Minibinder design against a bilaterian protein deglycase

The target was a protein deglycase from a bilaterian animal, possibly a single domain of the full protein. Its site consisted of a loop and a nearby helix end, bordered by strand residues. The binder was a 68-residue miniprotein. None of these binders was made or assayed, and all structures and binding effects are computed predictions.

Target sequence: SMSPTALVIIADGSEEIEAVVVIDVLRRAGVYVTVAGLTDDVTVTCSRNVKIQPDVNIATAAKNVPYDVIILPGGLKGANAMSKATSVKDLLTDQDKSCRLIGAICAAPMVLKSHDIGAGRNVTSYPAFKDELSEMFVYNDYDVVVDGHVVTSRGPGTAMKFALKVVRLLCGDDVTNTTASALLFKL

Starting binder sequence: MEKLIKVQGKEYTKQELLDTLREGLKKSKNKEVRKLYMEMLRLVVAGDDPNMEEKVNEIADKIKGILQ

Predicted structure:
Amino acid sequence: SMSPTALVIIADGSEEIEAVVVIDVLRRAGVYVTVAGLTDDVTVTCSRNVKIQPDVNIATAAKNVPYDVIILPGGLKGANAMSKATSVKDLLTDQDKSCRLIGAICAAPMVLKSHDIGAGRNVTSYPAFKDELSEMFVYNDYDVVVDGHVVTSRGPGTAMKFALKVVRLLCGDDVTNTTASALLFKL
Amino acid sequence: MEKLIKVQGKEYTKQELLDTLREGLKKSKNKEVRKLYMEMLRLVVAGDDPNMEEKVNEIADKIKGILQ
Repeated sequence: SMSPTALVIIADGSEEIEAVVVIDVLRRAGVYVTVAGLTDDVTVTCSRNVKIQPDVNIATAAKNVPYDVIILPGGLKGANAMSKATSVKDLLTDQDKSCRLIGAICAAPMVLKSHDIGAGRNVTSYPAFKDELSEMFVYNDYDVVVDGHVVTSRGPGTAMKFALKVVRLLCGDDVTNTTASALLFKL
Repeated sequence: MEKLIKVQGKEYTKQELLDTLREGLKKSKNKEVRKLYMEMLRLVVAGDDPNMEEKVNEIADKIKGILQ
């Protein structure tokens, strides 16, 4: 289609700053964003008790592949749930095989490890996961790390930079600069 | 004019070598072999060790010995 498409997966315990910043920034940039709940529950209760109603459940979202990017927010409980979900494994495996963008922030790079996605690529994460991620990835301390189709970042404080990097990869420099300016965010 | 890296008799660009090593890592189930692939990947990604090619070949030879 003309507009890039994004799938943002959320689960109980997802980090709401990371999820909402990504959703908002991508939509401002003209990206068609689908927010999918990991379960059939109407409401996702995020890590600090913000309640979000997803657009669809993950089973419905999976019927609409391909997405130009699939993005996983952090939150330890949410990332752990995604690590155990076959539905997430299937979506990420397909995305990885086709070299379509995968974004993972904070704890979410551990979901990539759990599903054997992106082996040997440069990544970052919330700092506490460095040793575990180093078993499968080349770890970097930068705020946002891009390696081919895999984009990773560190936490809520880097969520804006992460989202704008995804915009740049999907939409180019002009859209990114316009979006950042409208957000009053200094690139 | 990207410099070529010679590993076990074959020449690679940096990107070709990274792709090859990543594929090897993905296919390997042996824990020790996976650690050796990661060691090579770190050397190639950093690219600042003047002995990188020699070290990568030494590690590749170790993998070959393990898999025999």

On the target, the site took in Asp116, the loop from Ala119 to Asn122, helical Ser134 to Met136, the adjoining Phe137 and Val138, and Asp147 on a strand. The binder faced it with two helices. Each step applied one or two swaps to the parent, meaning the best design up to that point, and was judged against it.

Step 1. Engagement of the target by the p.Leu25Gln variant was predicted to wane sharply. Leu25, on the binder's first helix, had rested against target Ala119, whereas the glutamine variant could not be placed reliably. An alanine methyl offers an amide no hydrogen-bond partner, so this spot probably needed a nonpolar side chain. The parent was kept.

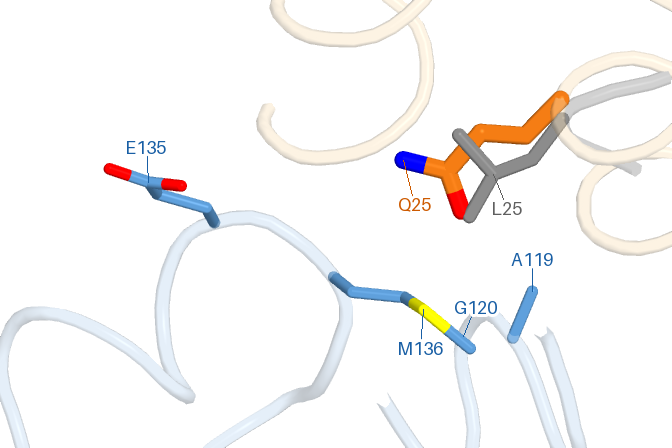
The p.Leu25Gln swap overlaid on the parent's pose near target Ala119, Gly120 and Met136, with the old side chain gray, the new one orange and target residues blue. In every panel, a dashed line is a polar contact in that particular model; the text follows the consensus of the predictions, so the two can differ.

Step 2. With p.Lys26Glu/p.Arg42Tyr, recognition of the target was expected to deteriorate severely. Binder Lys26, on the first helix, had grazed target Asp96 and Asp116, while Arg42, on the second, had hydrogen-bonded to the target backbone at Ser134. No dependable binding mode remained. Repulsion between glutamate and the aspartates or loss of the arginine could have been responsible, and both swaps were dropped.

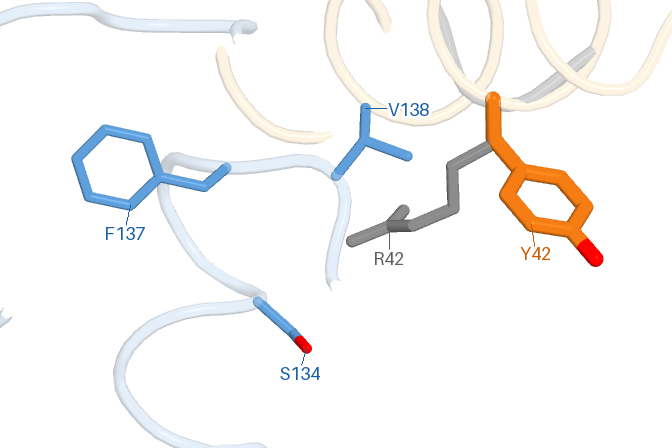
The p.Arg42Tyr swap overlaid on the parent's pose beside target Ser134, Phe137 and Val138.

Step 3. Modeling suggested that, upon p.Arg22Ser, the binder lost much of its affinity. Arg22, on the binder's first helix, had lain across target Gly120 and Arg121 despite the latter's like charge, hydrogen-bonding to the Gly120 backbone and forming a salt bridge with Asp147. Serine was presumably too short to substitute, and the variant's placement became uncertain. It was discarded.

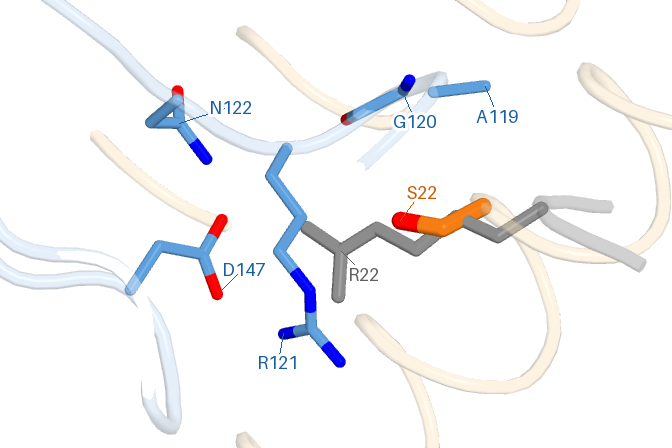
The p.Arg22Ser swap with target Gly120, Arg121 and Asp147.

Step 4. In the calculations, p.Arg22Trp/p.Arg34Glu appeared to compromise binding badly. The variant had no convincing position on the target. Binder Arg22 had been closely engaged with the Gly120 loop, while Arg34, on the second helix, had only brushed target Asp116 and Met136. That made the tryptophan the likelier cause, although this step could not separate the two. Neither was adopted.

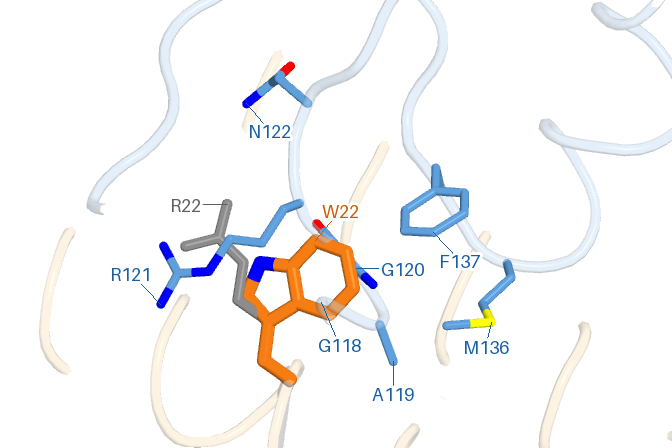
The p.Arg22Trp swap overlaid on the parent's pose at target Ala119 through Asn122.

Step 5. Engagement of the target by the p.Val45Tyr variant was predicted to persist about unchanged. Val45, on the binder's second helix, had leaned on target Val138. Tyrosine kept that contact, reached Asn122, and hydrogen-bonded to Asp147 and the Gly120 backbone, while binder Leu41 settled against Gly120. However, binder Arg22 lost its bonds to those same two partners, so the gains and losses may have canceled. The parent stayed.

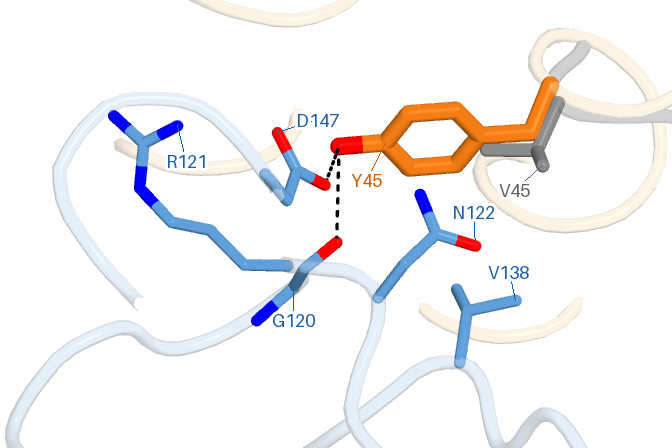
The p.Val45Tyr swap among target Gly120, Asn122, Val138 and Asp147.

Step 6. With p.Val45Ser, recognition of the target was expected to improve. The binder's serine made only glancing contact with target Asn122 and Val138, in place of valine's packing on Val138, so the contacts did not explain the gain. A small hydroxyl may have suited the polar Asn122 without displacing Arg22's bonds as tyrosine had. This variant became the parent.

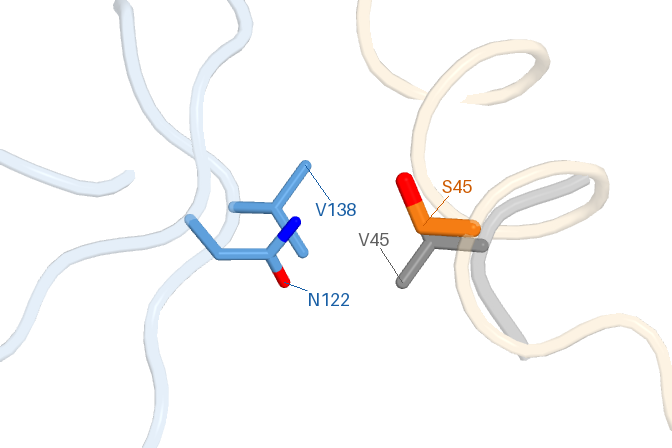
The p.Val45Ser swap next to target Asn122 and Val138.

Step 7. Modeling suggested that, upon p.Arg22Trp alone, the binder suffered a large loss of affinity. Arginine's contacts with target Gly120, Arg121 and Asp147 gave way to an unresolved binding mode. A rigid, uncharged indole evidently could not stand in for the flexible cation, which suggested that tryptophan was enough to account for step 4. The swap was rejected.

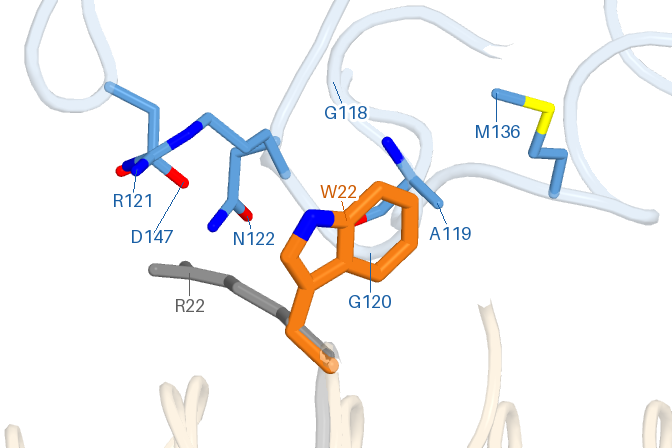
The p.Arg22Trp swap overlaid on the parent's pose near target Gly120, Arg121 and Asp147.

Step 8. As computed, p.Arg42Ser appeared to compromise binding heavily. Binder Arg42 had hydrogen-bonded to the target backbone at Ser134 and packed against Val138, which serine hardly reached. New contacts, from binder Leu41 to target Gly120 and binder Ser45 to target Asn122, did not compensate. Arginine's length probably mattered, and it was retained.

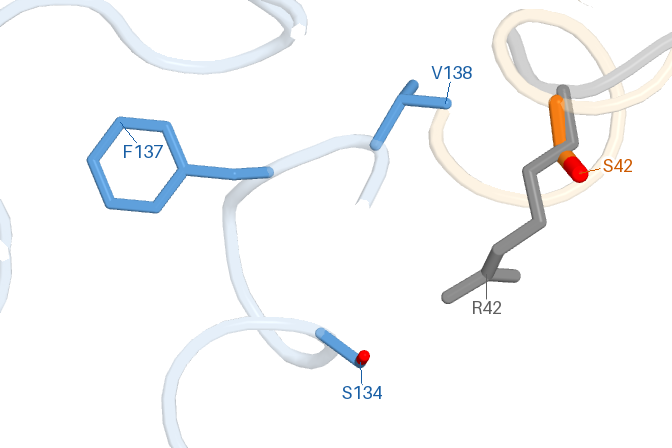
The p.Arg42Ser swap with target Ser134, Phe137 and Val138.

Step 9. Engagement of the target by the p.Arg22Tyr/p.Arg34Gln variant was predicted to fall steeply. Binder Arg34 had merely skimmed target Met136, whereas Arg22 had held the Gly120 loop and Asp147. No trustworthy complex emerged. The result resembled the earlier losses at position 22, though a contribution from Gln34 could not be excluded. The parent was unchanged.

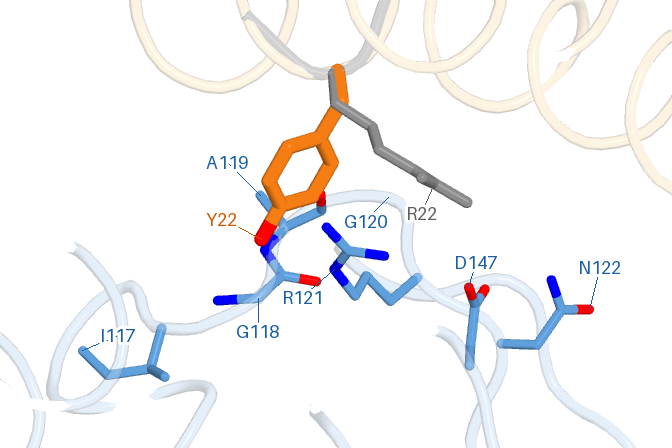
The p.Arg22Tyr swap overlaid on the parent's pose by target Gly120, Arg121 and Asp147.

Step 10. With p.Glu11Asp/p.Gln15Glu, recognition of the target was expected to improve. Binder position 11, on a strand, had no lasting target contact before or after. Position 15, on the first helix, went from none to a faint touch on target Arg121, while binder Arg22 lost its hydrogen bond to Gly120. Attraction between Glu15 and Arg121 was a plausible benefit, but neither swap was tried alone. Both were carried forward.

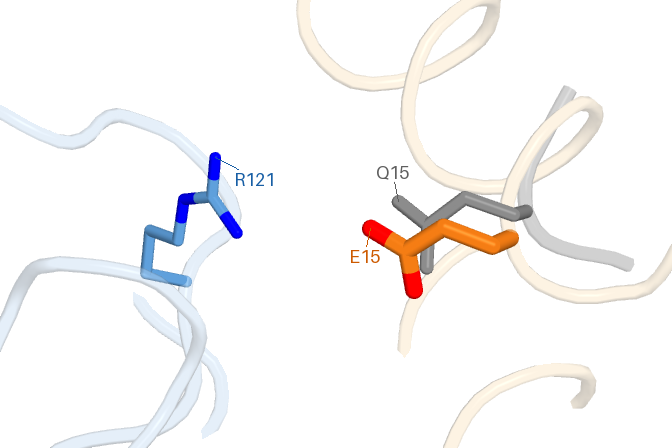
The p.Gln15Glu swap and target Arg121.

Step 11. Modeling suggested that, upon p.Met38Ile, the binder gained affinity. Met38, on the binder's second helix, had covered target Met136, Phe137 and Val138; isoleucine sat against Glu135, Met136 and Val138. Binder Leu41 now met target Gly120 and Ser45 hydrogen-bonded to target Asn122, although Arg42 gave up its bond to Ser134. The shorter, branched side chain may have seated the helix more snugly on this largely nonpolar patch. The variant became the parent.

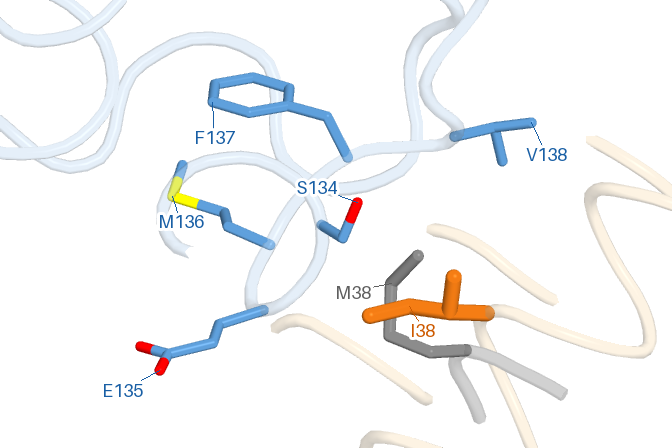
The p.Met38Ile swap against target Glu135, Met136, Phe137 and Val138.

Step 12. In the calculations, p.Arg42Trp appeared to weaken binding greatly. Binder Arg42 by then simply lay against target Val138, and tryptophan did the same, so the contacts left the loss unexplained. Arginine's charge or flexibility may have contributed something that an aromatic ring could not. The swap was dropped.

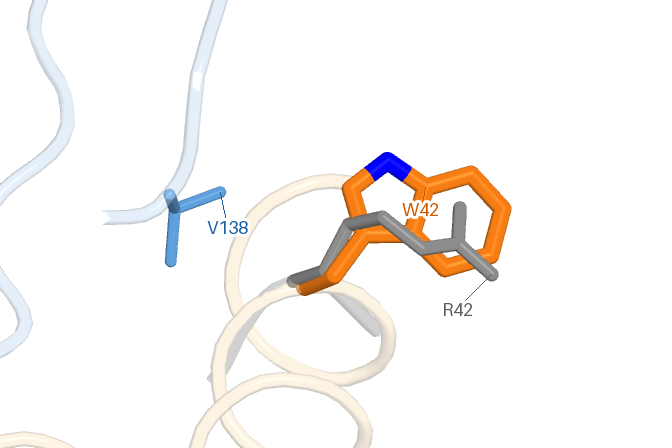
The p.Arg42Trp swap beside target Val138.

Step 13. Engagement of the target by the p.Leu41Phe variant was predicted to wane markedly. Both side chains, on the binder's second helix, touched target Gly120. With phenylalanine, though, binder Arg22 moved from Gly120 to Ala119, Lys26 also met Ala119, and Ile38 lost target Glu135. Glycine lets a neighbor approach the backbone closely, and the larger ring probably pushed the interface out of register. Leucine stayed.

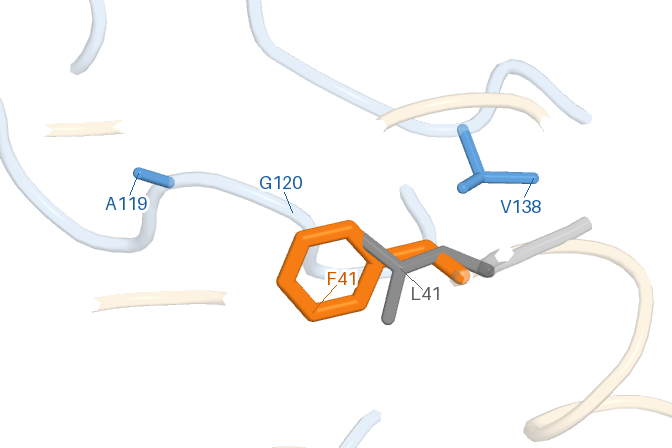
The p.Leu41Phe swap with target Ala119, Gly120 and Val138.

Step 14. With p.Arg22Gln, recognition of the target was expected to deteriorate considerably. In this parent, binder Arg22 packed along target Gly120 and Arg121 without its earlier polar bonds. Glutamine kept only the Gly120 contact. Removing the like-charge pairing with Arg121 brought no net benefit, which suggested that arginine's reach or flat guanidinium group outweighed any repulsion. The parent was kept.

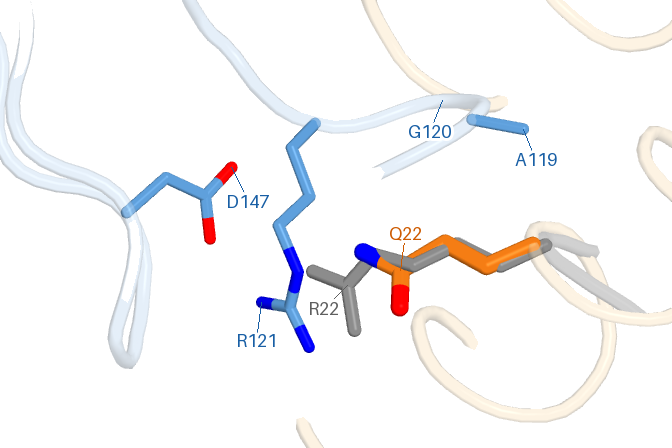
The p.Arg22Gln swap near target Gly120 and Arg121.

Step 15. Modeling suggested that, upon p.Arg22Asp, the binder lost a great deal of affinity. Packing on target Gly120 and Arg121 was replaced by no well-defined arrangement. Aspartate might have complemented Arg121 in charge, but it was probably too short to cover the loop and may have been repelled by target Asp147. It was not adopted.

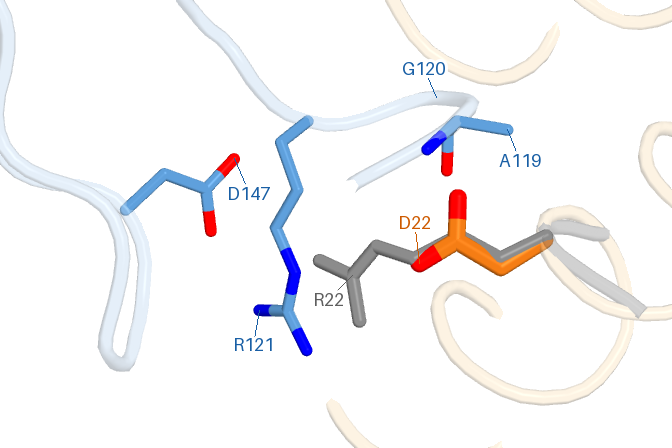
The p.Arg22Asp swap overlaid on the parent's pose near target Gly120, Arg121 and Asp147.

Step 16. As computed, p.Arg42Leu appeared to compromise binding severely. Leucine touched target Val138 just as the binder's arginine had, so the contacts again offered no explanation. Together with the serine and tryptophan results, this implied that nonpolar contact was insufficient and that a long, charged side chain was preferred. Arg42 remained.

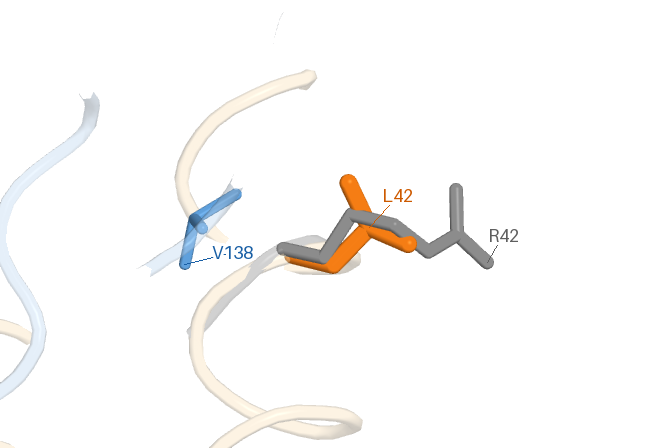
The p.Arg42Leu swap beside target Val138.

Step 17. Engagement of the target by the p.Lys26Leu/p.Ala46Pro variant was predicted to drop sharply. Binder Lys26, which in this parent formed a salt bridge with target Asp116, became a leucine resting on Ala119. Position 46 had no persistent target contact either way, but proline could have distorted the binder's second helix. Either swap might have caused the loss, and both were discarded.

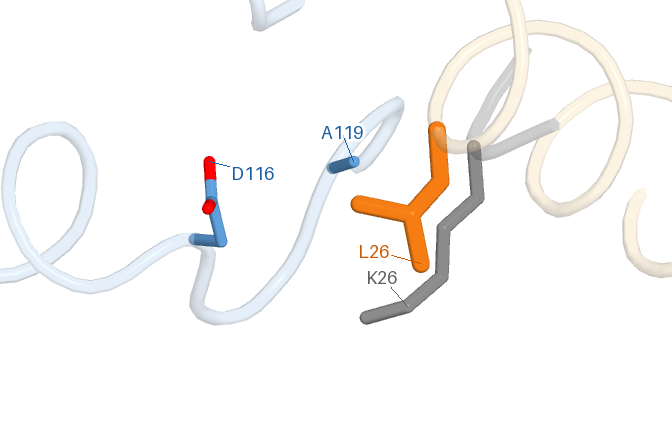
The p.Lys26Leu swap with target Asp116 and Ala119.

Step 18. With p.Arg22Leu, recognition of the target was expected to deteriorate greatly. Binder Arg22 had spanned target Gly120 and Arg121, whereas the leucine variant could not be positioned with any certainty. Hydrophobic bulk apparently replaced arginine no better than the polar or aromatic alternatives had. The parent stood.

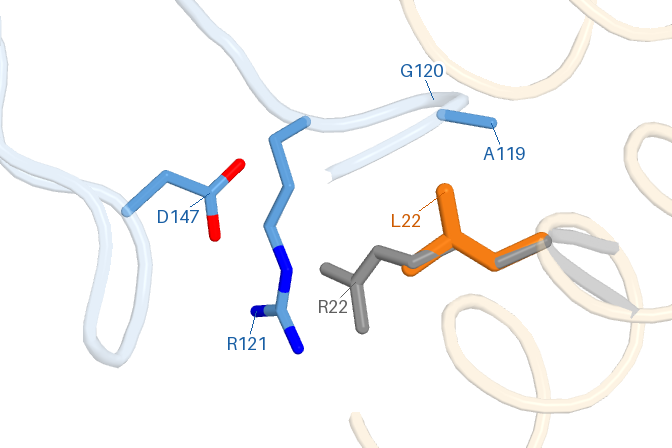
The p.Arg22Leu swap overlaid on the parent's pose at target Ala119, Gly120 and Arg121.

The best design overall came from step 11 and carried p.Glu11Asp/p.Gln15Glu/p.Met38Ile/p.Val45Ser. It was predicted to bind far better than the starting design, with a confidently modeled interface.

Final binder sequence: MEKLIKVQGKDYTKEELLDTLREGLKKSKNKEVRKLYIEMLRLVSAGDDPNMEEKVNEIADKIKGILQ

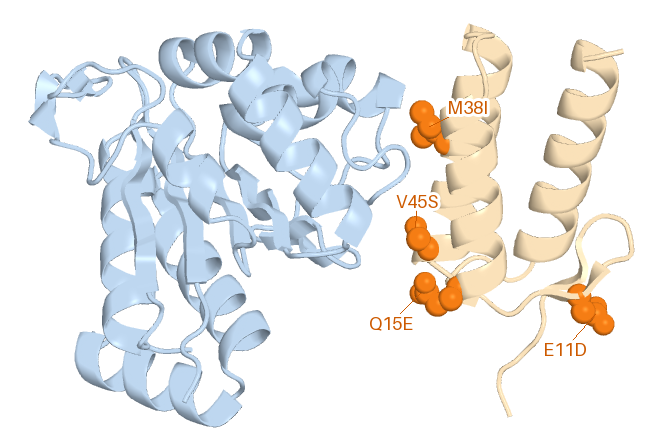
The whole final complex, with the target pale blue, the binder pale orange and the side chains that differ from the start as orange spheres.

On the binder's first helix, the predictions favored arginine at position 22 across target Gly120 and Arg121, and nonpolar leucine at 25 against Ala119. Lysine at 26 paired with target Asp116, although it was never swapped alone. Glutamate at 15, near target Arg121, was supported only in combination with aspartate at 11.

On the second helix, they favored isoleucine at 38 over target Glu135, Met136 and Val138, leucine at 41 against Gly120, arginine at 42 along Val138, and a small, polar serine at 45 beside Asn122.

The predictions argued against replacing Arg22 or Arg42, putting an amide at 25, or enlarging 41 to an aromatic ring. Extra hydrogen bonds from tyrosine at 45 brought no computed advantage. Overall, they favored compact aliphatic side chains on the target's nonpolar and backbone surfaces, flanked by long basic ones.